The target is the bacterial ribonuclease VapC22.

Target sequence: MAGSGVILDTHALLWMDRDDPALGAQARTLIEAAWRSGRVAVSAISFWEVAMLAERGRVVLPEPVTQWRHGWLQAGLEEVPVDGGIALLATQLRDSHRDSADRFIIATAMHRHATLVTADRLILDWPGGLSRQAADV

Starting nanobody sequence: EVQLVESGGGLVQPGGSLTLSCAASGSIASFGFVAWYRQAPGKKRELVAGILGPHFKFYMDSVKGRFTISRDNAKNSVYLQMNSLRAEDTAVYYCAALRKVRGSAEYYWGQGTLVTVSS

The two are predicted to dock like this:
């Protein structure tokens, strides 16, 4: 299927970075296959989230976030910028309990017609037209 | 441009161990995927283990818990520690690396090293 890529949410990216066993076998297989075709991406917002988590001591990175991001991009991870189309699509994802970062990540996956890898049960159970892979299976 | 050379293959008894090494002729820091594949006679080449990005490891089911892949970017090397070897692990083992350059994938392969597990 043309355009069948993968978008990682922020936690899935962090689980990959740490080789965290929470990232399940089905998600690992999907990511590996998409990586070999160059079709794994994150939203630029995920790097903002990681930087904020590191600043608050919630995440410990092996190097400064700028070098950490550069390493992932140099290895072949695609970064999707938040353009106006994605921003407007994000406004249509109404959920009083979701922060703005989650809405941008979902909108990015919808805009790219990609499968979103996530462990967030509210996203996985959402009845909308979003292709999803549970990160923990 | 980058050459990969495997070593460490050989004859080993069932239950034994081997460490495979893959030496690159240049820097492997920019390779976003490094892996070991194997091909037994009459079978397709199959992915045994890989590393995606800096640390993310993947193993085929039949080797999980027995094999460990690692990379050492300072030595431009990739390793496969193989423990509890079985006759079914007999194959030619290939080192592979992938780098994405301007939107296209560049694959590099070694010539292979033979592992024979036999009584």
């Amino acid at each position: 299927m043309a355009g069948s890529g993968v978008i990682l949410d922020t936690h899935a990216l962090l689980w990959m970075d740490r080789d965290d066993p929470a990232l399940g076998a089905q998600a690992r297989t999907l990511i590996e296959a998409a990586w070999r075709s160059g079709r794994v991406a994150v939203s630029a917002i995920s790097f903002w989230e990681v930087a904020m988590l590191a600043e608050r001591g919630r995440v410990v990175l092996p190097e400064p976030v700028t070098q950490w991001r550069h390493g992932w991009l140099q290895a072949g991870l695609e970064e999707v910028p938040v353009d106006g189309g994605i921003a407007l699509l994000a406004t249509q994802l109404r959920d009083s309990h979701r922060d703005s970062a989650d809405r941008f990540i979902i909108a990015t996956a919808m805009h790219r017609h990609a499968t979103l890898v996530t462990a967030d049960r509210l996203i996985l159970d959402w009845p909308g037209g979003l292709s999803r892979q549970a990160a923990d299976v | 441009e980058v050459q990969l050379v495997e070593s460490g293959g050989g004859l080993v008894q069932p239950g034994g161990s081997l460490t495979l090494s893959c030496a690159a002729s240049g820097s492997i820091a920019s390779f976003g995927f490094v892996a070991w594949y194997r091909q037994a006679p009459g079978k397709k080449r199959e992915l045994v283990a890989g590393i995606l990005g800096p640390h993310f490891k993947f193993y085929m089911d039949s080797v999980k818990g027995r094999f460990t892949i690692s990379r050492d970017n300072a030595k431009n090397s990739v390793y496969l520690q193989m423990n509890s070897l079985r006759a079914e692990d007999t194959a030619v083992y290939y080192c592979a690396a992938l780098r994405k350059v301007r939107g296209s994938a560049e694959y590099y392969w070694g010539q292979g090293t033979l592992v024979t597990v036999s009584s």

All structures and binding effects described here are computed predictions, not laboratory measurements.

Would a candidate with P to W at position 54 and F to R at position 56 be preferred over the baseline, the starting nanobody? No, the baseline is predicted to bind better. These CDR2 edits add bulk and positive charge, but neither design docks convincingly, so contacts cannot explain the difference.

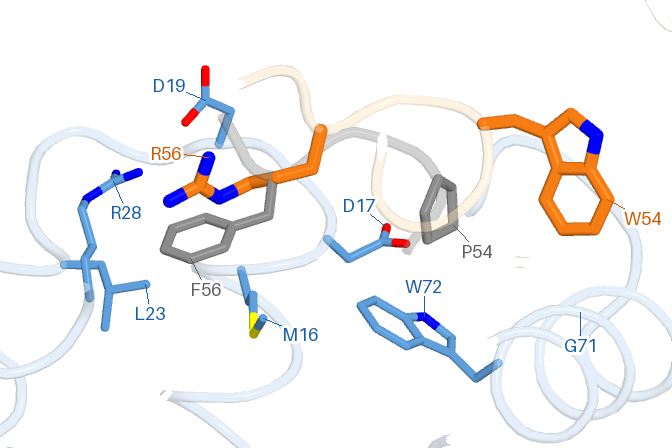
P to W at position 54 and F to R at position 56, with old side chains gray, new ones orange, and target M16, D17, R28 and W72 among the blue residues. Only one of the repeated predictions is pictured each time, with dashes for its possible hydrogen bonds; the text counts only contacts that most of the models share.

True or false: G to V at position 53 with F to K at position 56 changes binding very little. False; predicted binding deteriorates. CDR2 gives up a flexible glycine and an aromatic ring, and its placement on the target remains uncertain.

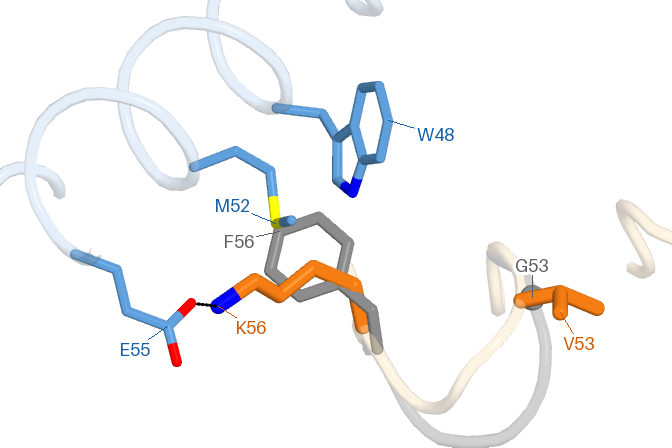
G to V at position 53 and F to K at position 56, with the old binder overlaid on the new pose beside target W48, M52 and E55.

Would one expect L to F at position 52 with P to E at position 54 to weaken binding? Yes, weaker binding is predicted. Adding a ring and an acid to CDR2 again yields no reliable placement to interpret.

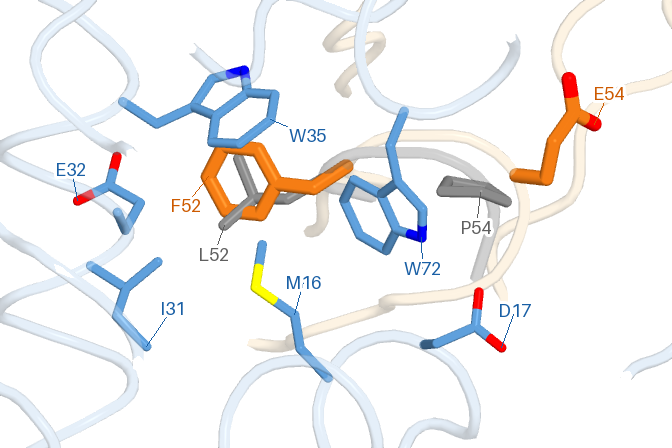
L to F at position 52 and P to E at position 54, with target M16, D17, E32, W35 and W72.

Is a candidate with L to I at position 52 and K to V at position 100 a stronger binder? Yes, it is predicted to be far stronger, and it becomes the baseline. The nanobody now settles into a definite site: I52 in CDR2 rests against target M16, E32 and W35, and V100 in CDR3 against target G76. Compact, branched side chains plausibly suit this largely nonpolar patch, though neither edit can be credited alone.

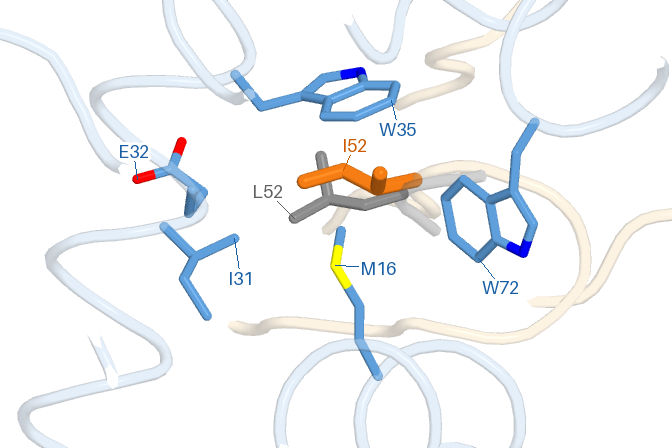
L to I at position 52, with target M16, I31, E32, W35 and W72.

Would P to R at position 54 with R to D at position 102 be preferred over the baseline? No; neither design is predicted to bind better, so the baseline stays. Binder position 54 trades contact with target W72 for a salt bridge to target E63, while position 102 in CDR3 loses its contact with target E78. A gain and a loss may be cancelling.

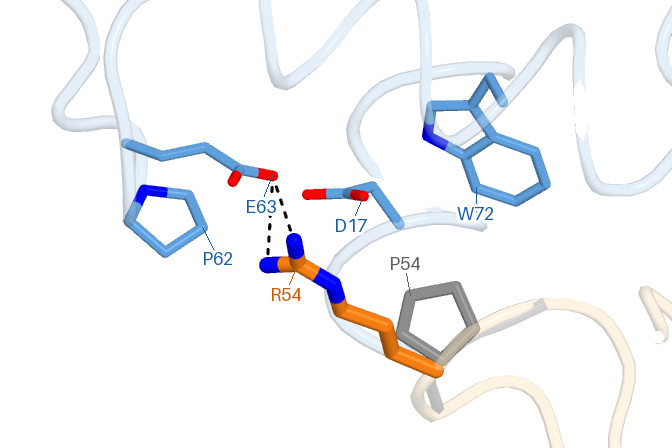
P to R at position 54, with target D17, P62, E63 and W72.

True or false: G to R at position 53 with S to Y at position 104 makes little difference to binding. False; modelled binding improves, and both edits are kept. The glycine only grazes target W72 and A75, whereas R53 lies along target G71, W72 and A75 and forms a salt bridge with E63. Binder P54 also gains contact with target D17. In CDR3, S104 brushes target S37, but Y104 has no consistent partner. Arginine's long stem and charged tip offer the clearer explanation, although the edits are not separated.

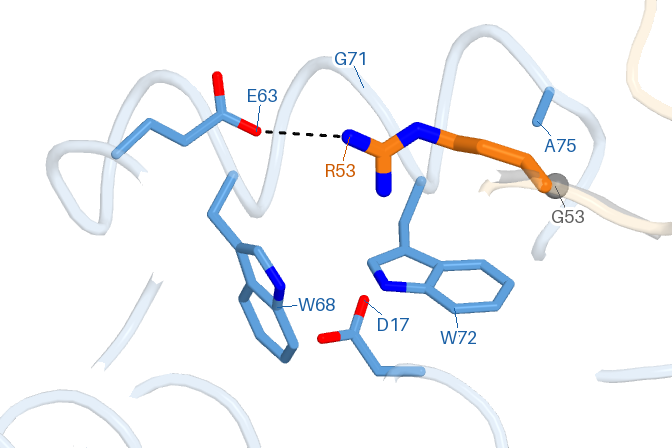
G to R at position 53, with target D17, E63, G71, W72 and A75.

Would one expect a candidate with G to P at position 103 and Y to F at position 107 to bind less well? Yes, weaker binding is expected. In CDR3, position 103 loses its light contact with target M1, S37 and G38, while either ring at 107 only skims target R36. Binder R102 gains a hydrogen bond to the backbone of target G76, but binder G32 loses its backbone hydrogen bond to target W35. Proline may restrict the loop unfavorably.

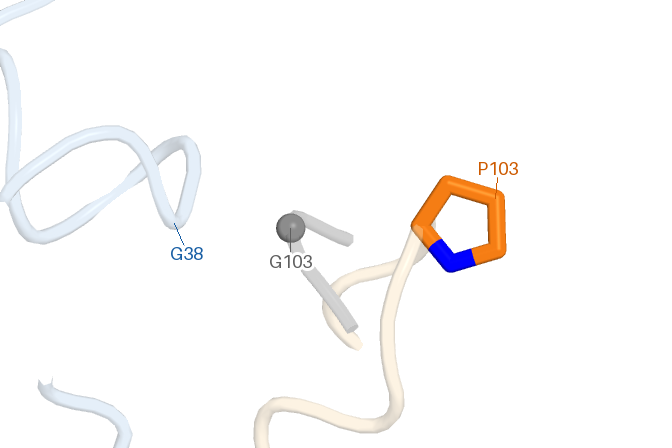
G to P at position 103, with target G38.

Do F to S at position 58 and V to H at position 100 make a stronger binder? No, the prediction is a weaker one. Binder S58 still meets target E32. H100 keeps the contact with target G76, adds W35 and G38, and hydrogen bonds to the backbones of W35 and A75. These added contacts do not explain the decline; losing the CDR2 ring or burying a polar histidine may cost more than they return.

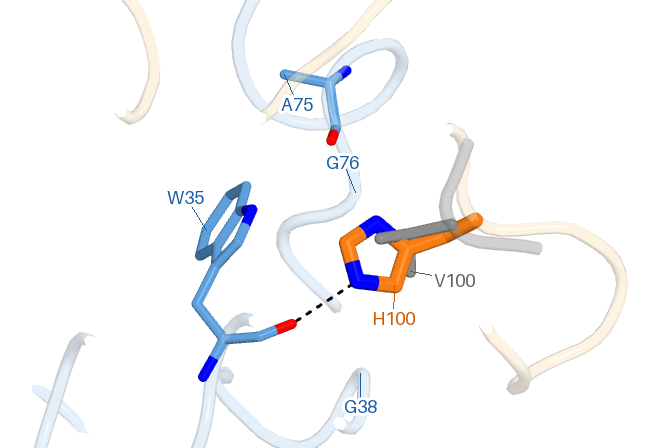
V to H at position 100, with target W35, G38, A75 and G76.

Would Y to V at position 104 alone be preferred for engaging the target? No, the baseline has better computed binding. Neither residue holds a lasting target contact, yet the backbone hydrogen bond from binder G32 to target W35 disappears. This suggests that position 104 acts indirectly, perhaps through loop shape.

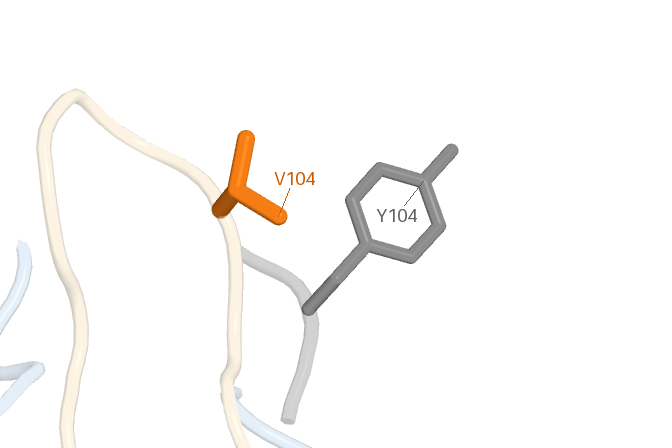
Y to V at position 104, with the old binder overlaid on the new pose and no target residue near enough to draw.

True or false: R to G at position 53 with Y to V at position 104 leaves binding much the same. False; predicted binding worsens. Glycine gives up the salt bridge to target E63 and retains only a glancing contact with W72. Binder F33, P54 and V100 also come away from target W35, D17 and G76, respectively. This fits an anchoring role for R53, but V104 is already unfavorable by itself.

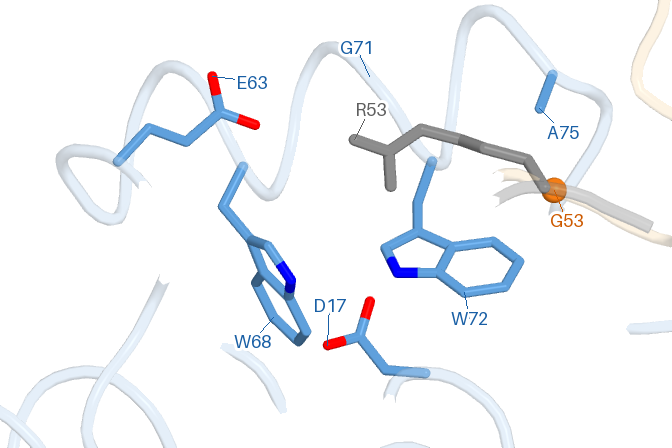
R to G at position 53, with target D17, E63, G71, W72 and A75.

Would weaker binding be expected from L to Y at position 98 with Y to F at position 104? Yes, far weaker binding is predicted. Position 98 in CDR3 goes from brushing target R36 to brushing A75, and position 104 remains without a stable partner. The nanobody shifts: its V100 gains a backbone hydrogen bond with target Q74, but its G32 loses the bond to target W35 and its F33 leaves target R36. A ring at 98 may be too bulky for the original fit.

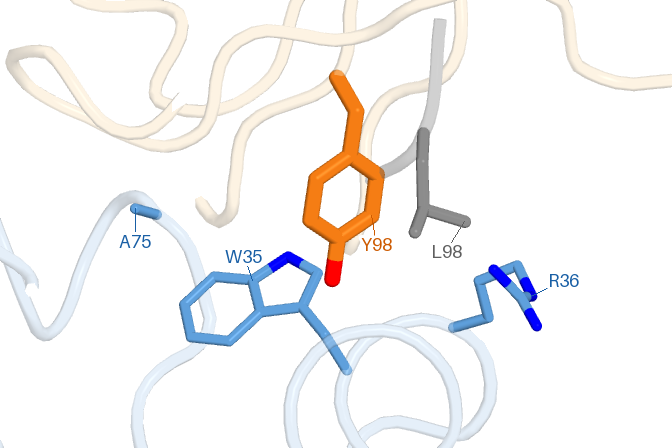
L to Y at position 98, with target W35, R36 and A75.

Is the candidate with P to K at position 54 a stronger binder? Yes, it is predicted to be stronger, and it becomes the baseline. Proline sits against target D17 and W72; lysine instead forms a salt bridge with target E63, and binder R53 now pairs with D17 as well. Neighboring positive charges appear to suit these acids. Arginine at 54 also reaches E63, so its earlier neutral result may reflect the accompanying edit at 102 or the absence of R53.

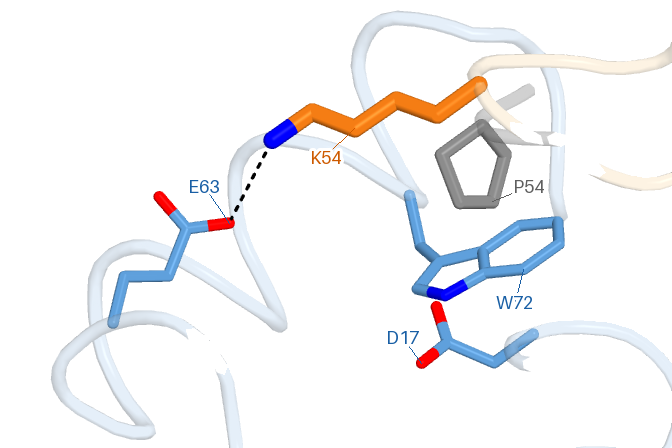
P to K at position 54, with target D17, E63 and W72.

Would R to T at position 53 with K to R at position 57 be preferred over the baseline? No, the baseline is modelled as binding better. T53 nestles against target W35, W72 and A75 but cannot keep the salt bridges to D17 and E63. Nearby in CDR2, position 57 loses its backbone hydrogen bond to target R28 and only grazes D19 and R28. Either loss could contribute.

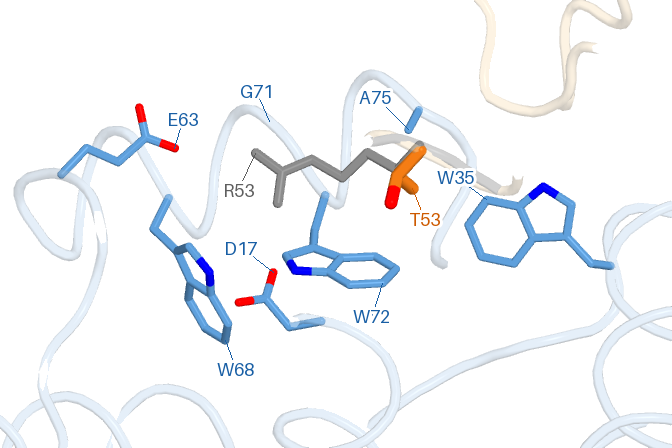
R to T at position 53, with target D17, W35, E63, W72 and A75.

True or false: S to D at position 30 with L to F at position 98 hardly changes binding. False; predicted binding deteriorates sharply. Position 30 in CDR1 skims target Q74 either way. L98 presses against target R36, whereas F98 only brushes W35 and A75. Binder V100 loses contact with target W35, and binder G103 and Y104 lose their backbone hydrogen bonds to target G38 and S37. An aromatic ring at 98 again accompanies a large decline, suggesting that it displaces CDR3, though the new acid may share the blame.

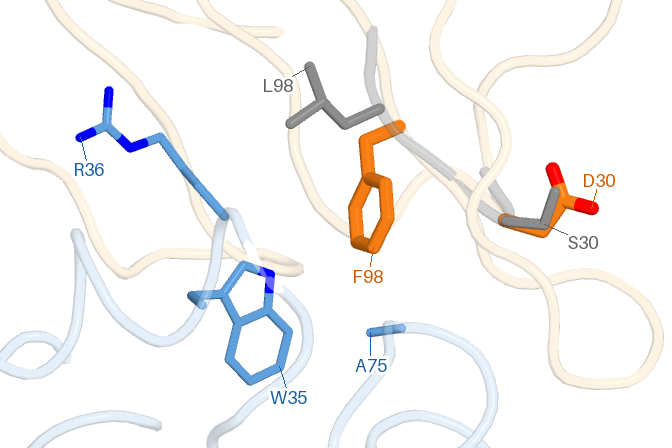
S to D at position 30 and L to F at position 98, with target W35, R36 and A75.

Would one expect R to G at position 102 with Y to V at position 104 to reduce binding? Yes, weaker binding is expected. Position 102 loses a faint contact with target G38, the backbone bonds from binder positions 103 and 104 to target G38 and S37 vanish, and binder V100 leaves target W35. Binder F56 gains contact with target D19, apparently too little to offset a loosened CDR3.

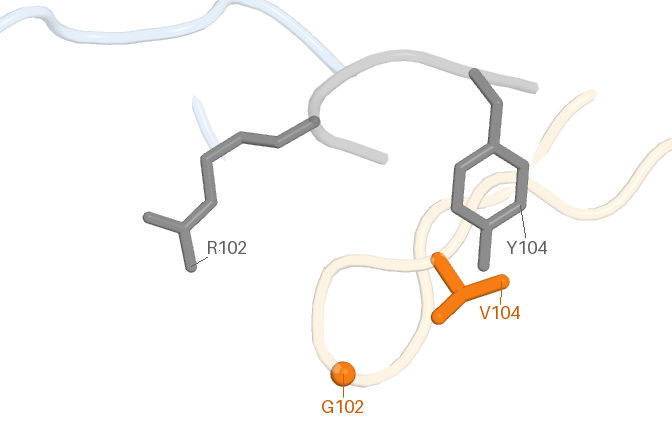
R to G at position 102 and Y to V at position 104, with the old binder overlaid on the new pose and no target residue near enough to draw.

The best design overall carries L to I at position 52, G to R at position 53, P to K at position 54, K to V at position 100 and S to Y at position 104. It has a confidently modelled interface and is predicted to bind far better than the starting nanobody.

Final sequence: EVQLVESGGGLVQPGGSLTLSCAASGSIASFGFVAWYRQAPGKKRELVAGIIRKHFKFYMDSVKGRFTISRDNAKNSVYLQMNSLRAEDTAVYYCAALRVVRGYAEYYWGQGTLVTVSS

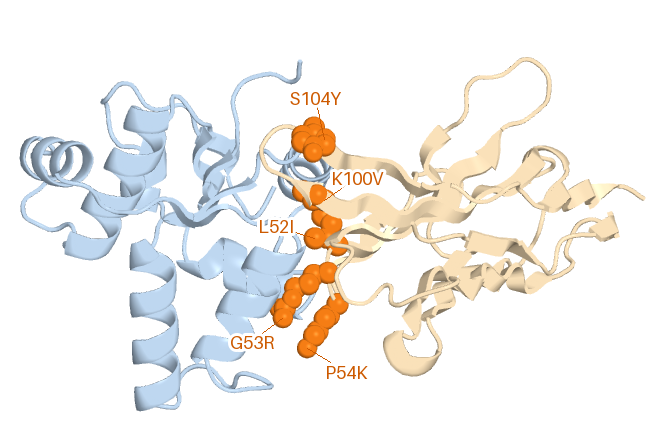
The final complex, with the target pale blue, the binder pale orange and the side chains that differ from the start as orange spheres.

Against VapC22, the predictions favor long, positive side chains at binder positions 53 and 54, with R53 reaching target D17 and E63, and K54 joining it at E63. They also favor aliphatic side chains around the target's W35 helix: binder I52 against M16 and W35, L98 against R36, and V100 against W35 and G76. Binder F33 and framework L47 add cover for target R36, while binder F56 meets target M16, L23 and R28, and binder F58 meets target E32.

The favored loop shapes preserve backbone hydrogen bonds from binder G32, K57, G103 and Y104 to target W35, R28, G38 and S37, respectively. The predictions disfavor valine in place of tyrosine at 104. With less certainty, because the evidence comes from paired edits, they also argue against aromatic rings at 98, histidine at 100, proline at 103, and removing binder R53, F56 or F58.